# Fitting a nanobody to a DUF951 protein

How do you grip a surface that mixes oily side chains with charges of both signs? On this DUF951 domain-containing protein from the Terrabacteria group, the site combines leucine, valine and isoleucine with arginine, lysine and glutamate. A binder has to cover the greasy parts without stranding a charge.

Target sequence: MKVIAYSVGQLVEMKKGHPCGANCWRIVRVGMDIRIKCIKCGRSVLIPRSRFDRRLKRIISEEELQEK

Starting binder, a 125-residue nanobody: QVQLVESGGGVVQPGRSLRLSCAASGSDFIIWIMGWYRQAPGKQRELVASIDLDLGTTNYADSVKGRFTISRDNSKNTMYLQMNSLKPEDTAVYYCYAQAAYIDSSGKVTLYRYWGQGTQVTVSS

Here is the predicted structure of the unmutated complex.
């Protein structure tokens, strides 16, 4: 099993988008389960870690933020 | 887009305090993190403090931990940095920053980091 280190505050894209039309989530809790919060509507879901690993599309790095 | 307005910088003696403020304004953006970086002459810009606007969690550079406190006004997009026990090595330009998301009509998310113009803090005898 690949070990992925997650941190609170990371932005993630999931393989399946949220019904509000956005697919950007923020990790708000890391433990045995992962809690993510939709950045657009604020909906929060708690996902078992193994399920989160399978559904994760990518972690959005801070280098992807466009400077303004 | 987001605009950041800083205030509170100045010249103070060692051991004194200053409070910096940063007000964020803008439409169609979601701001989830605000914070402060600083840059002294000849040095790289370094993180000083950050705050998560939803969770309230804070993060501090080791060099300021215990002396600086970041906070926010819950009713406003305004962030504060209380700087106590100031030392000459705290002398720098302090930049407010914000991490924000723009979501277009198709649902595509673009992430931005916004910077303030900077405010000078000088700690000198």
């Amino acid at each position: 099993m690949k070990v992925i280190a997650y941190s609170v505050g990371q932005l993630v894209e999931m393989k399946k988008g949220h019904p509000c039309g956005a697919n950007c989530w923020r990790i708000v809790r890391v433990g045995m389960d992962i809690r993510i919060k939709c950045i657009k509507c604020g909906r929060s879901v708690l996902i078992p870690r193994s399920r989160f690993d399978r559904r994760l599309k990518r972690i959005i790095s801070e280098e992807e933020l466009q400077e303004k | 887009q987001v605009q950041l307005v800083e205030s509170g910088g100045g010249v103070v003696q060692p051991g004194r305090s200053l409070r910096l403020s940063c007000a964020a304004s803008g439409s169609d953006f979601i701001i989830w993190i605000m914070g402060w970086y600083r840059q002294a002459p000849g040095k790289q810009r370094e993180l000083v403090a950050s705050i998560d606007l939803d969770l309230g969690t804070t993060n501090y550079a080791d060099s300021v931990k215990g002396r600086f406190t970041i906070s926010r006004d819950n009713s406003k997009n305004t962030m504060y940095l209380q700087m106590n026990s100031l030392k000459p090595e705290d002398t720098a330009v302090y930049y407010c920053y914000a991490q924000a998301a723009y979501i277009d009509s198709s649902g595509k998310v673009t992430l931005y980091r916004y910077w303030g113009q900077g405010t000078q803090v000088t700690v000198s005898s």

All structures and binding outcomes here come from computation, and none is measured. Numbering runs sequentially along each chain, with no antibody scheme. Mutations are always in the binder, and each mutant is built on and compared with the baseline, the best design so far.

## The target's C-terminal tail and the CDR loops

Binder Gln99, in CDR3, rests against target Leu65. What does Q99L do to the predicted strength of the complex?

Result: Nothing notable. Leucine keeps that contact, while binder Arg113 loses its own with Leu65. A greasier side chain here seems to offer no net gain.

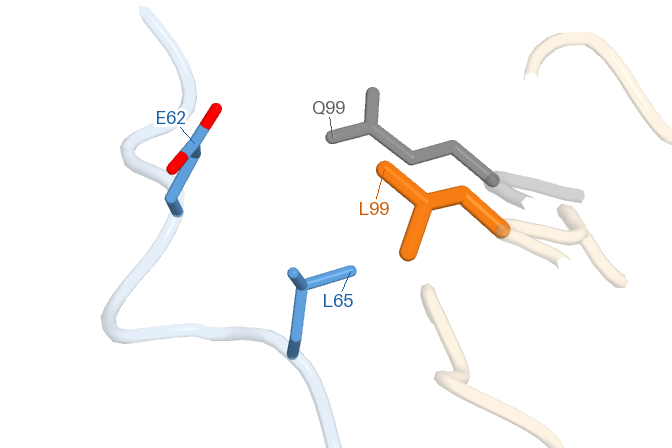
Q99L beside target Glu62 and Leu65, with the old side chain gray, the new one orange and target residues blue. Throughout, dashed lines are the polar contacts of just the one model drawn; some don't hold up in repeat predictions, and the text doesn't count them.

Binder Asp52, in CDR2, forms a salt bridge with target Arg26, and Gly107, in CDR3, grazes target Gly21, Ala22 and Asn23. Which direction does predicted binding move with D52T+G107A?

Result: Downward. The mutant has no reliable pose to inspect. Threonine cannot supply the charge that pairs with Arg26, a plausible cause, but the alanine may also contribute.

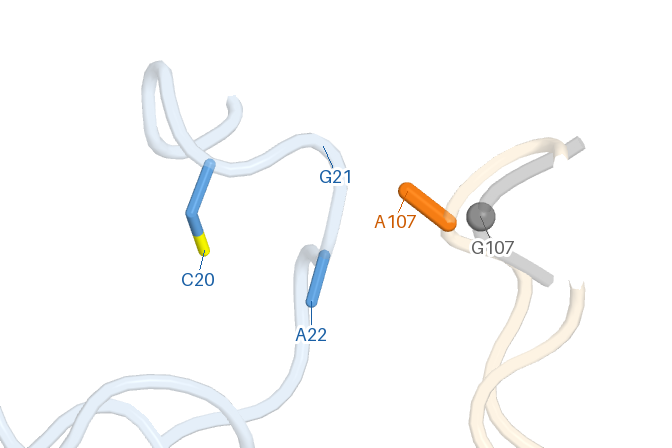
G107A, laid onto the earlier design's pose, near target Cys20, Gly21 and Ala22.

Binder Tyr112, in CDR3, lies against target Gln66 and Lys68. If built, would Y112F be expected to beat the baseline?

Result: Probably not; they'd be even. Phenylalanine makes the same contacts, suggesting that the hydroxyl adds little.

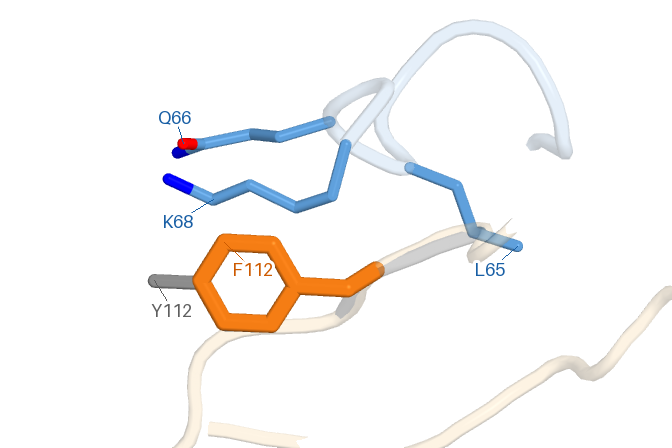
Y112F with target Leu65, Gln66 and Lys68.

Binder Ile30, in CDR1, touches target Ile39 and Lys40. Leu111, in CDR3, sits against target Leu11 and Leu65 and forms a backbone hydrogen bond with Gln66. Is I30D+L111Y predicted to be a weaker binder?

Result: Yes, a weaker binder. Its placement is too uncertain to read contacts from. A charge beside oily Ile39 could be costly, as could the bulkier ring, and this pair cannot separate the two.

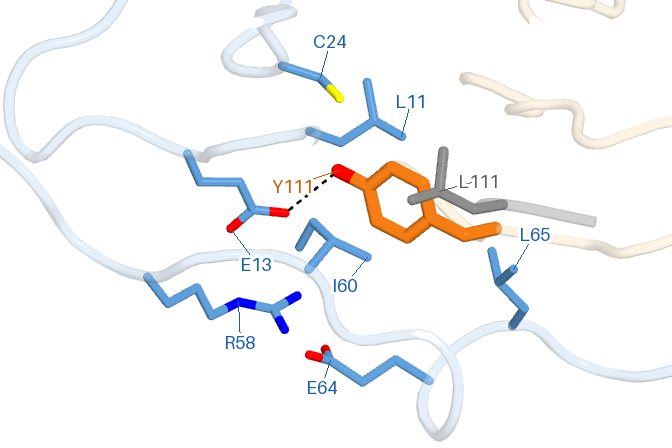
L111Y with target Leu11, Glu13, Cys24, Arg58, Ile60, Glu64 and Leu65.

Binder Arg113, in CDR3, touches target Leu65, forms a salt bridge with Glu67 and pairs its backbone with Gln66 and Lys68. Would R113Y make the binder better in the model?

Result: Probably not; it looks unchanged. Tyrosine keeps the backbone pairing and hydrogen-bonds to target Glu67, while binder framework residue Trp115 loses its bond to that glutamate. The salt bridge appears replaceable.

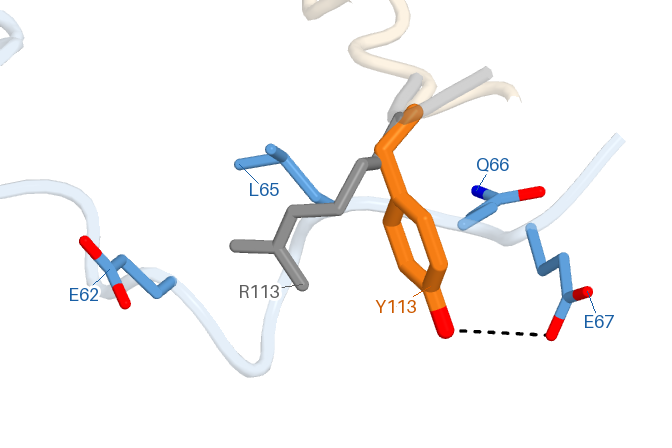
R113Y alongside target Glu62, Leu65, Gln66 and Glu67.

Next to that arginine, binder Tyr114 leans on target Lys68. Does R113Y+Y114E weaken predicted binding?

Result: No, binding is unchanged. Glu114 forms a salt bridge with target Lys68, and binder Leu55 reaches target Val8. Tyr113, however, holds on only at target Leu65 and the Gln66 backbone, so gains and losses may cancel.

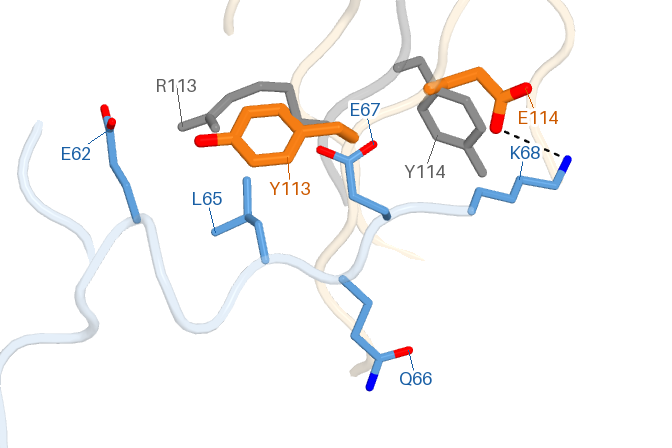
R113Y+Y114E against target Glu62 and Leu65 through Lys68.

Binder Asp52 pairs with target Arg26, and Leu111 covers target Leu11 and Leu65. What does D52E+L111Y do to the computed strength of the complex?

Result: Nothing notable. Glu52 only brushes Arg26, but binder Asp54 and Leu55 now pack against it. Tyr111 keeps leucine's contacts, adds target Cys24 and Ile60, and hydrogen-bonds to Glu13, while binder Trp32 leaves target Ile39. The ring evidently can fit, which casts suspicion on I30D in the earlier pair.

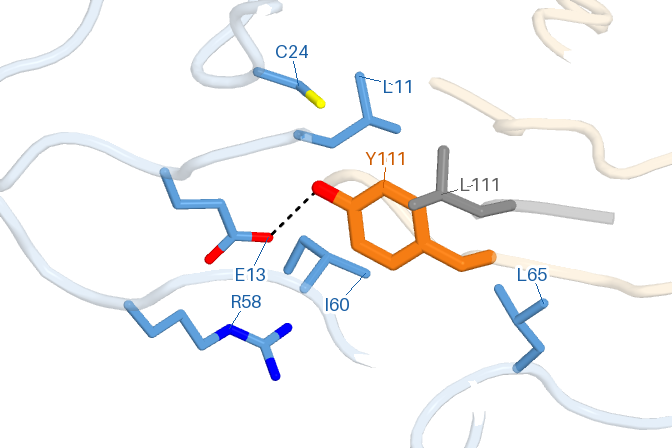
L111Y among target Leu11, Glu13, Cys24, Arg58, Ile60 and Leu65.

## The Gly21 loop and the rim of the interface

Binder Gly107 has no side chain and only skims target Gly21, Ala22 and Asn23. Which way does predicted binding move with G107N?

Result: Upward. Asparagine settles against target Gly21 and hydrogen-bonds to Lys40. Its small polar amide probably suits this spot because it can reach the lysine while resting on the loop. G107N joins the baseline.

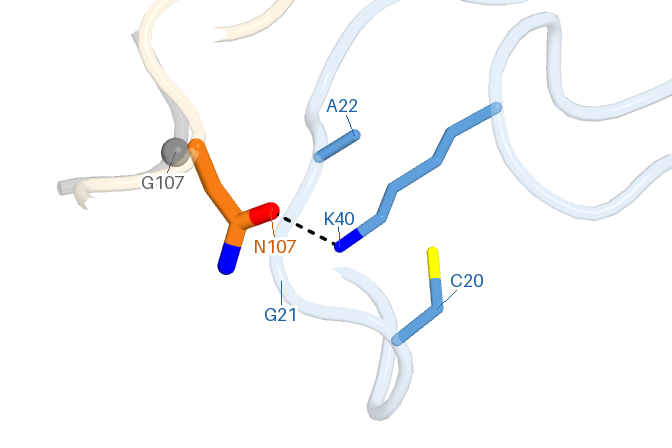
G107N near target Cys20, Gly21, Ala22 and Lys40.

Binder Gly56, in CDR2, has no lasting target contact, and Thr110, in CDR3, just grazes target Gln66. Would G56D+T110S be expected to outdo the baseline?

Result: Most likely, yes. Asp56 still has no steady partner and Ser110 still only grazes Gln66, so the contacts do not explain the gain. Both mutations are carried forward, with neither singled out.

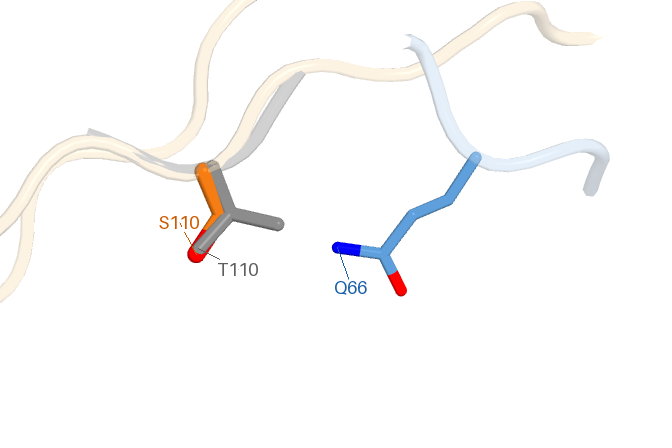
T110S next to target Gln66.

Binder Phe29, in CDR1, makes no consistent contact with the target. Does F29D make for a weaker binder in the prediction?

Result: Not weaker, just equivalent. Aspartate does not engage the target either, which probably explains why such a different side chain is tolerated. The baseline keeps Phe29.

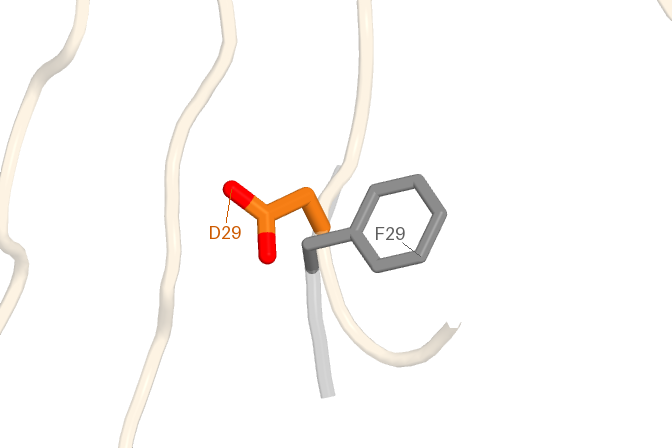
F29D, with no target residue close enough to draw.

## The charged contacts and their neighbors

Binder Asp52 still pairs with target Arg26. In this baseline, Arg113 forms salt bridges with target Glu62 and Glu67 and also bonds to the Glu62 backbone. Would D52P+R113I improve modelled binding?

Result: Probably not; it looks far worse. Pro52 hardly reaches Arg26, and binder Leu55 loses target Val8 and Val28, though Leu111 gains target Leu11. Ile113 keeps the packing and backbone pairing along the tail, but no salt bridge. Charge pairs vanish at both sites, and proline may distort CDR2, so the blame cannot be divided.

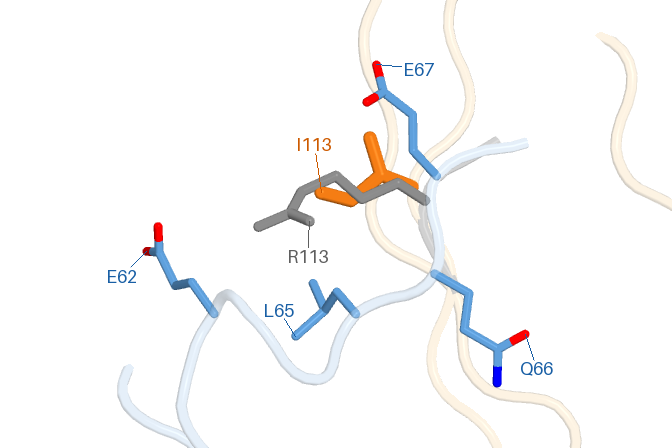
R113I with target Glu62, Leu65, Gln66 and Glu67.

Binder Ile103, in CDR3, packs against target Lys40. Does I103L weaken predicted binding?

Result: Yes, it is weaker. Leucine still touches Lys40, and binder Asn107 even gains a hydrogen bond to the backbone of target Cys20. The contacts offer no explanation, though isoleucine's branching close to the backbone may help shape the loop.

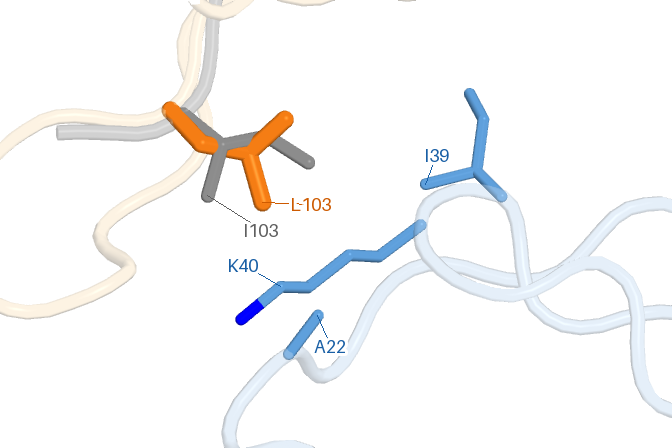
I103L beside target Ala22, Ile39 and Lys40.

Binder Asp54, in CDR2, forms salt bridges with target Arg26 and Lys37. What does D54P do to the predicted strength of the complex?

Result: Weakens it. Proline packs on Arg26 and its backbone bonds to Lys37, but the charge pairing is gone. Binder Ile103 and Asn107 also let go of target Lys40, and Asn107 leaves Gly21. New contacts, including binder Ile103 with target Ala22 and Val109 with target Glu13, apparently do not compensate. This basic patch seems to want an acid.

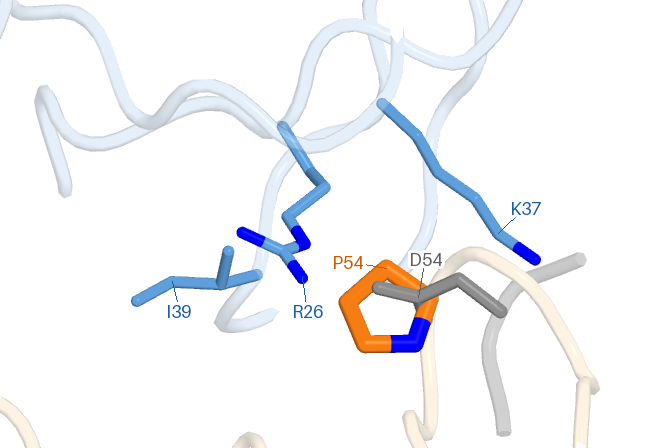
D54P facing target Arg26, Lys37 and Ile39.

Binder Asn107 engages target Gly21 and Lys40, while Ser110 skims target Gln66. Which direction does computed binding move with N107G+S110T, which restores both starting residues?

Result: Downward. Glycine loses the bond to Lys40 and only brushes the loop, while threonine grazes Gln66 as serine does. That fits the earlier gain from G107N alone, though position 110 may share in the loss.

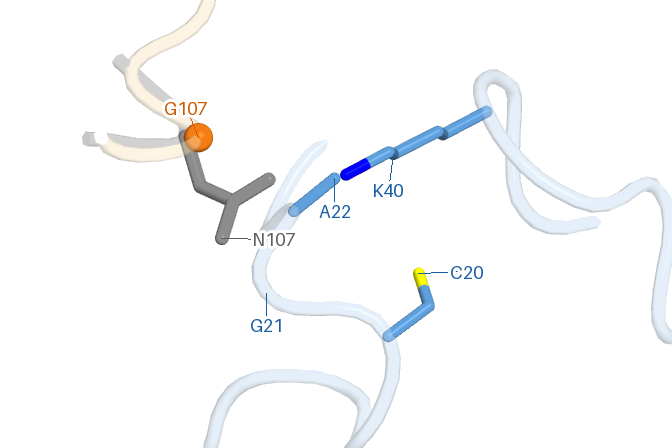
N107G near target Cys20, Gly21, Ala22 and Lys40.

## The tail's edge and CDR1

Binder Tyr114 lies against target Lys68. Would Y114I be expected to beat the baseline?

Result: Probably not; they'd be even. Isoleucine makes only glancing contact with Lys68, and binder Arg113 gains a hydrogen bond to the backbone of target Leu65. The ring seems dispensable.

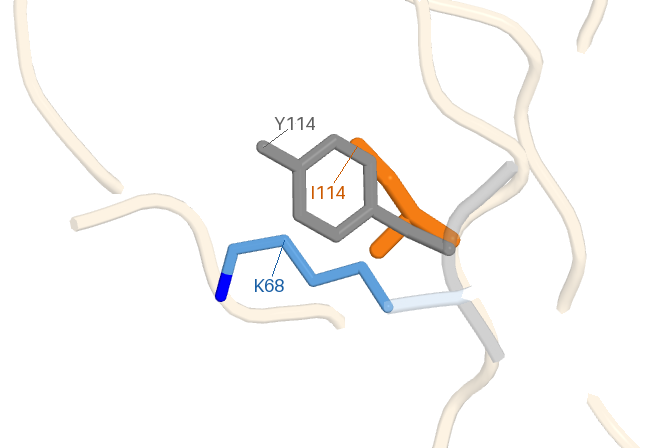
Y114I beside target Lys68.

Binder Gln99 touches target Leu65, and Arg113 pairs with target Glu62 and Glu67. Is Q99N+R113E predicted to be a weaker binder?

Result: Yes, a weaker binder. Asn99 retains Leu65, and binder Trp115 now packs on target Glu67. Glu113 keeps the backbone pairing but loses the salt bridges and puts a negative charge close to Glu67. Repulsion is a likely cause, although Q99N is not tested alone.

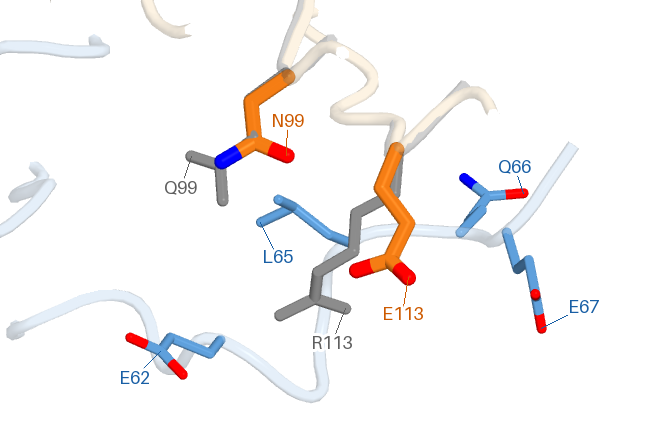
Q99N+R113E with target Glu62, Leu65, Gln66 and Glu67.

Binder Phe29 and Met34, both in CDR1, lack steady contact with the target. Would F29D+M34I make the binder better in the model?

Result: Probably, yes. Neither new residue holds a target contact, so the interface gives no direct explanation. Since F29D alone changes little, the gain appears to need Ile34, by itself or with Asp29, perhaps through the nanobody's own packing. Both enter the baseline.

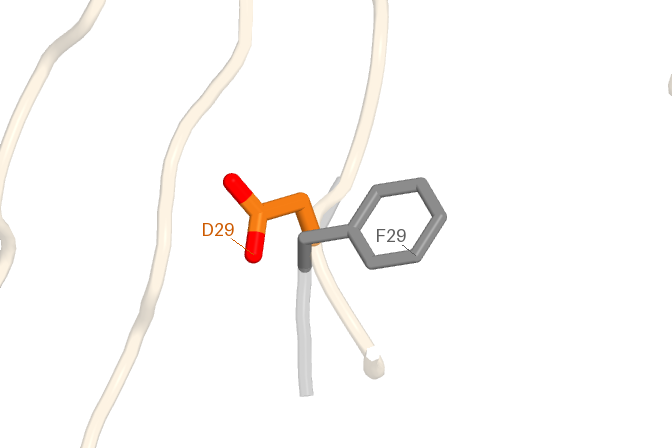
F29D, which has no target residue near enough to be shown.

Binder Tyr114 still rests on target Lys68. Does Y114S weaken predicted binding?

Result: No, binding is unchanged. Serine scarcely touches Lys68. Binder Trp115 loses its backbone bond to that lysine and Ile30 leaves target Lys40, while Leu111 gains target Cys24. Position 114 again looks forgiving.

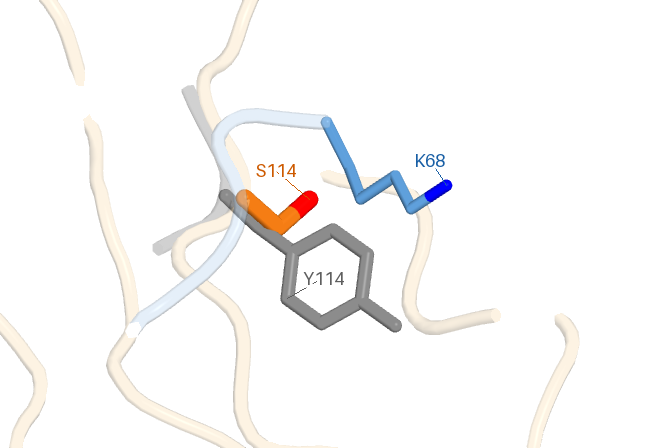
Y114S next to target Lys68.

## The whole interface

The best design carries F29D+M34I+G56D+G107N+T110S. It is predicted to bind far better than the starting nanobody, with moderate confidence in the modelled interface.

Final sequence: QVQLVESGGGVVQPGRSLRLSCAASGSDDIIWIIGWYRQAPGKQRELVASIDLDLDTTNYADSVKGRFTISRDNSKNTMYLQMNSLKPEDTAVYYCYAQAAYIDSSNKVSLYRYWGQGTQVTVSS

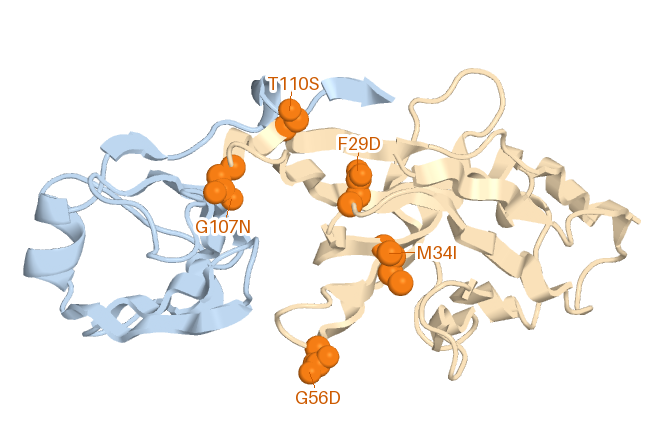
The final complex, with the target pale blue, the binder pale orange and side chains that differ from the start as orange spheres.

## What this target wants

The predictions favor acids in CDR2 facing the target's basic patch: Asp54 for Arg26 and Lys37, and Asp52 for Arg26. Nonpolar contacts surround them, with binder Trp32 on target Leu11 and Ile39, and Leu55 on target Val8 and Val28. Near target Lys40, they favor isoleucine over leucine at binder position 103 and asparagine over glycine at 107.

Along the target's tail, binder residues 111, 113 and 115 pair backbones with Gln66 and Lys68. Position 111 suits a large hydrophobic side chain against target Leu65, and 113 takes arginine or tyrosine beside target Glu67. Positions 99, 112 and 114 allow some variation. Asp29 with Ile34, and Asp56 with Ser110, are favored as pairs despite little or no target contact.

The predictions argue most directly against D54P and I103L. On evidence from paired mutations only, they also discourage removing the acid at 52, or placing one at 30 or 113.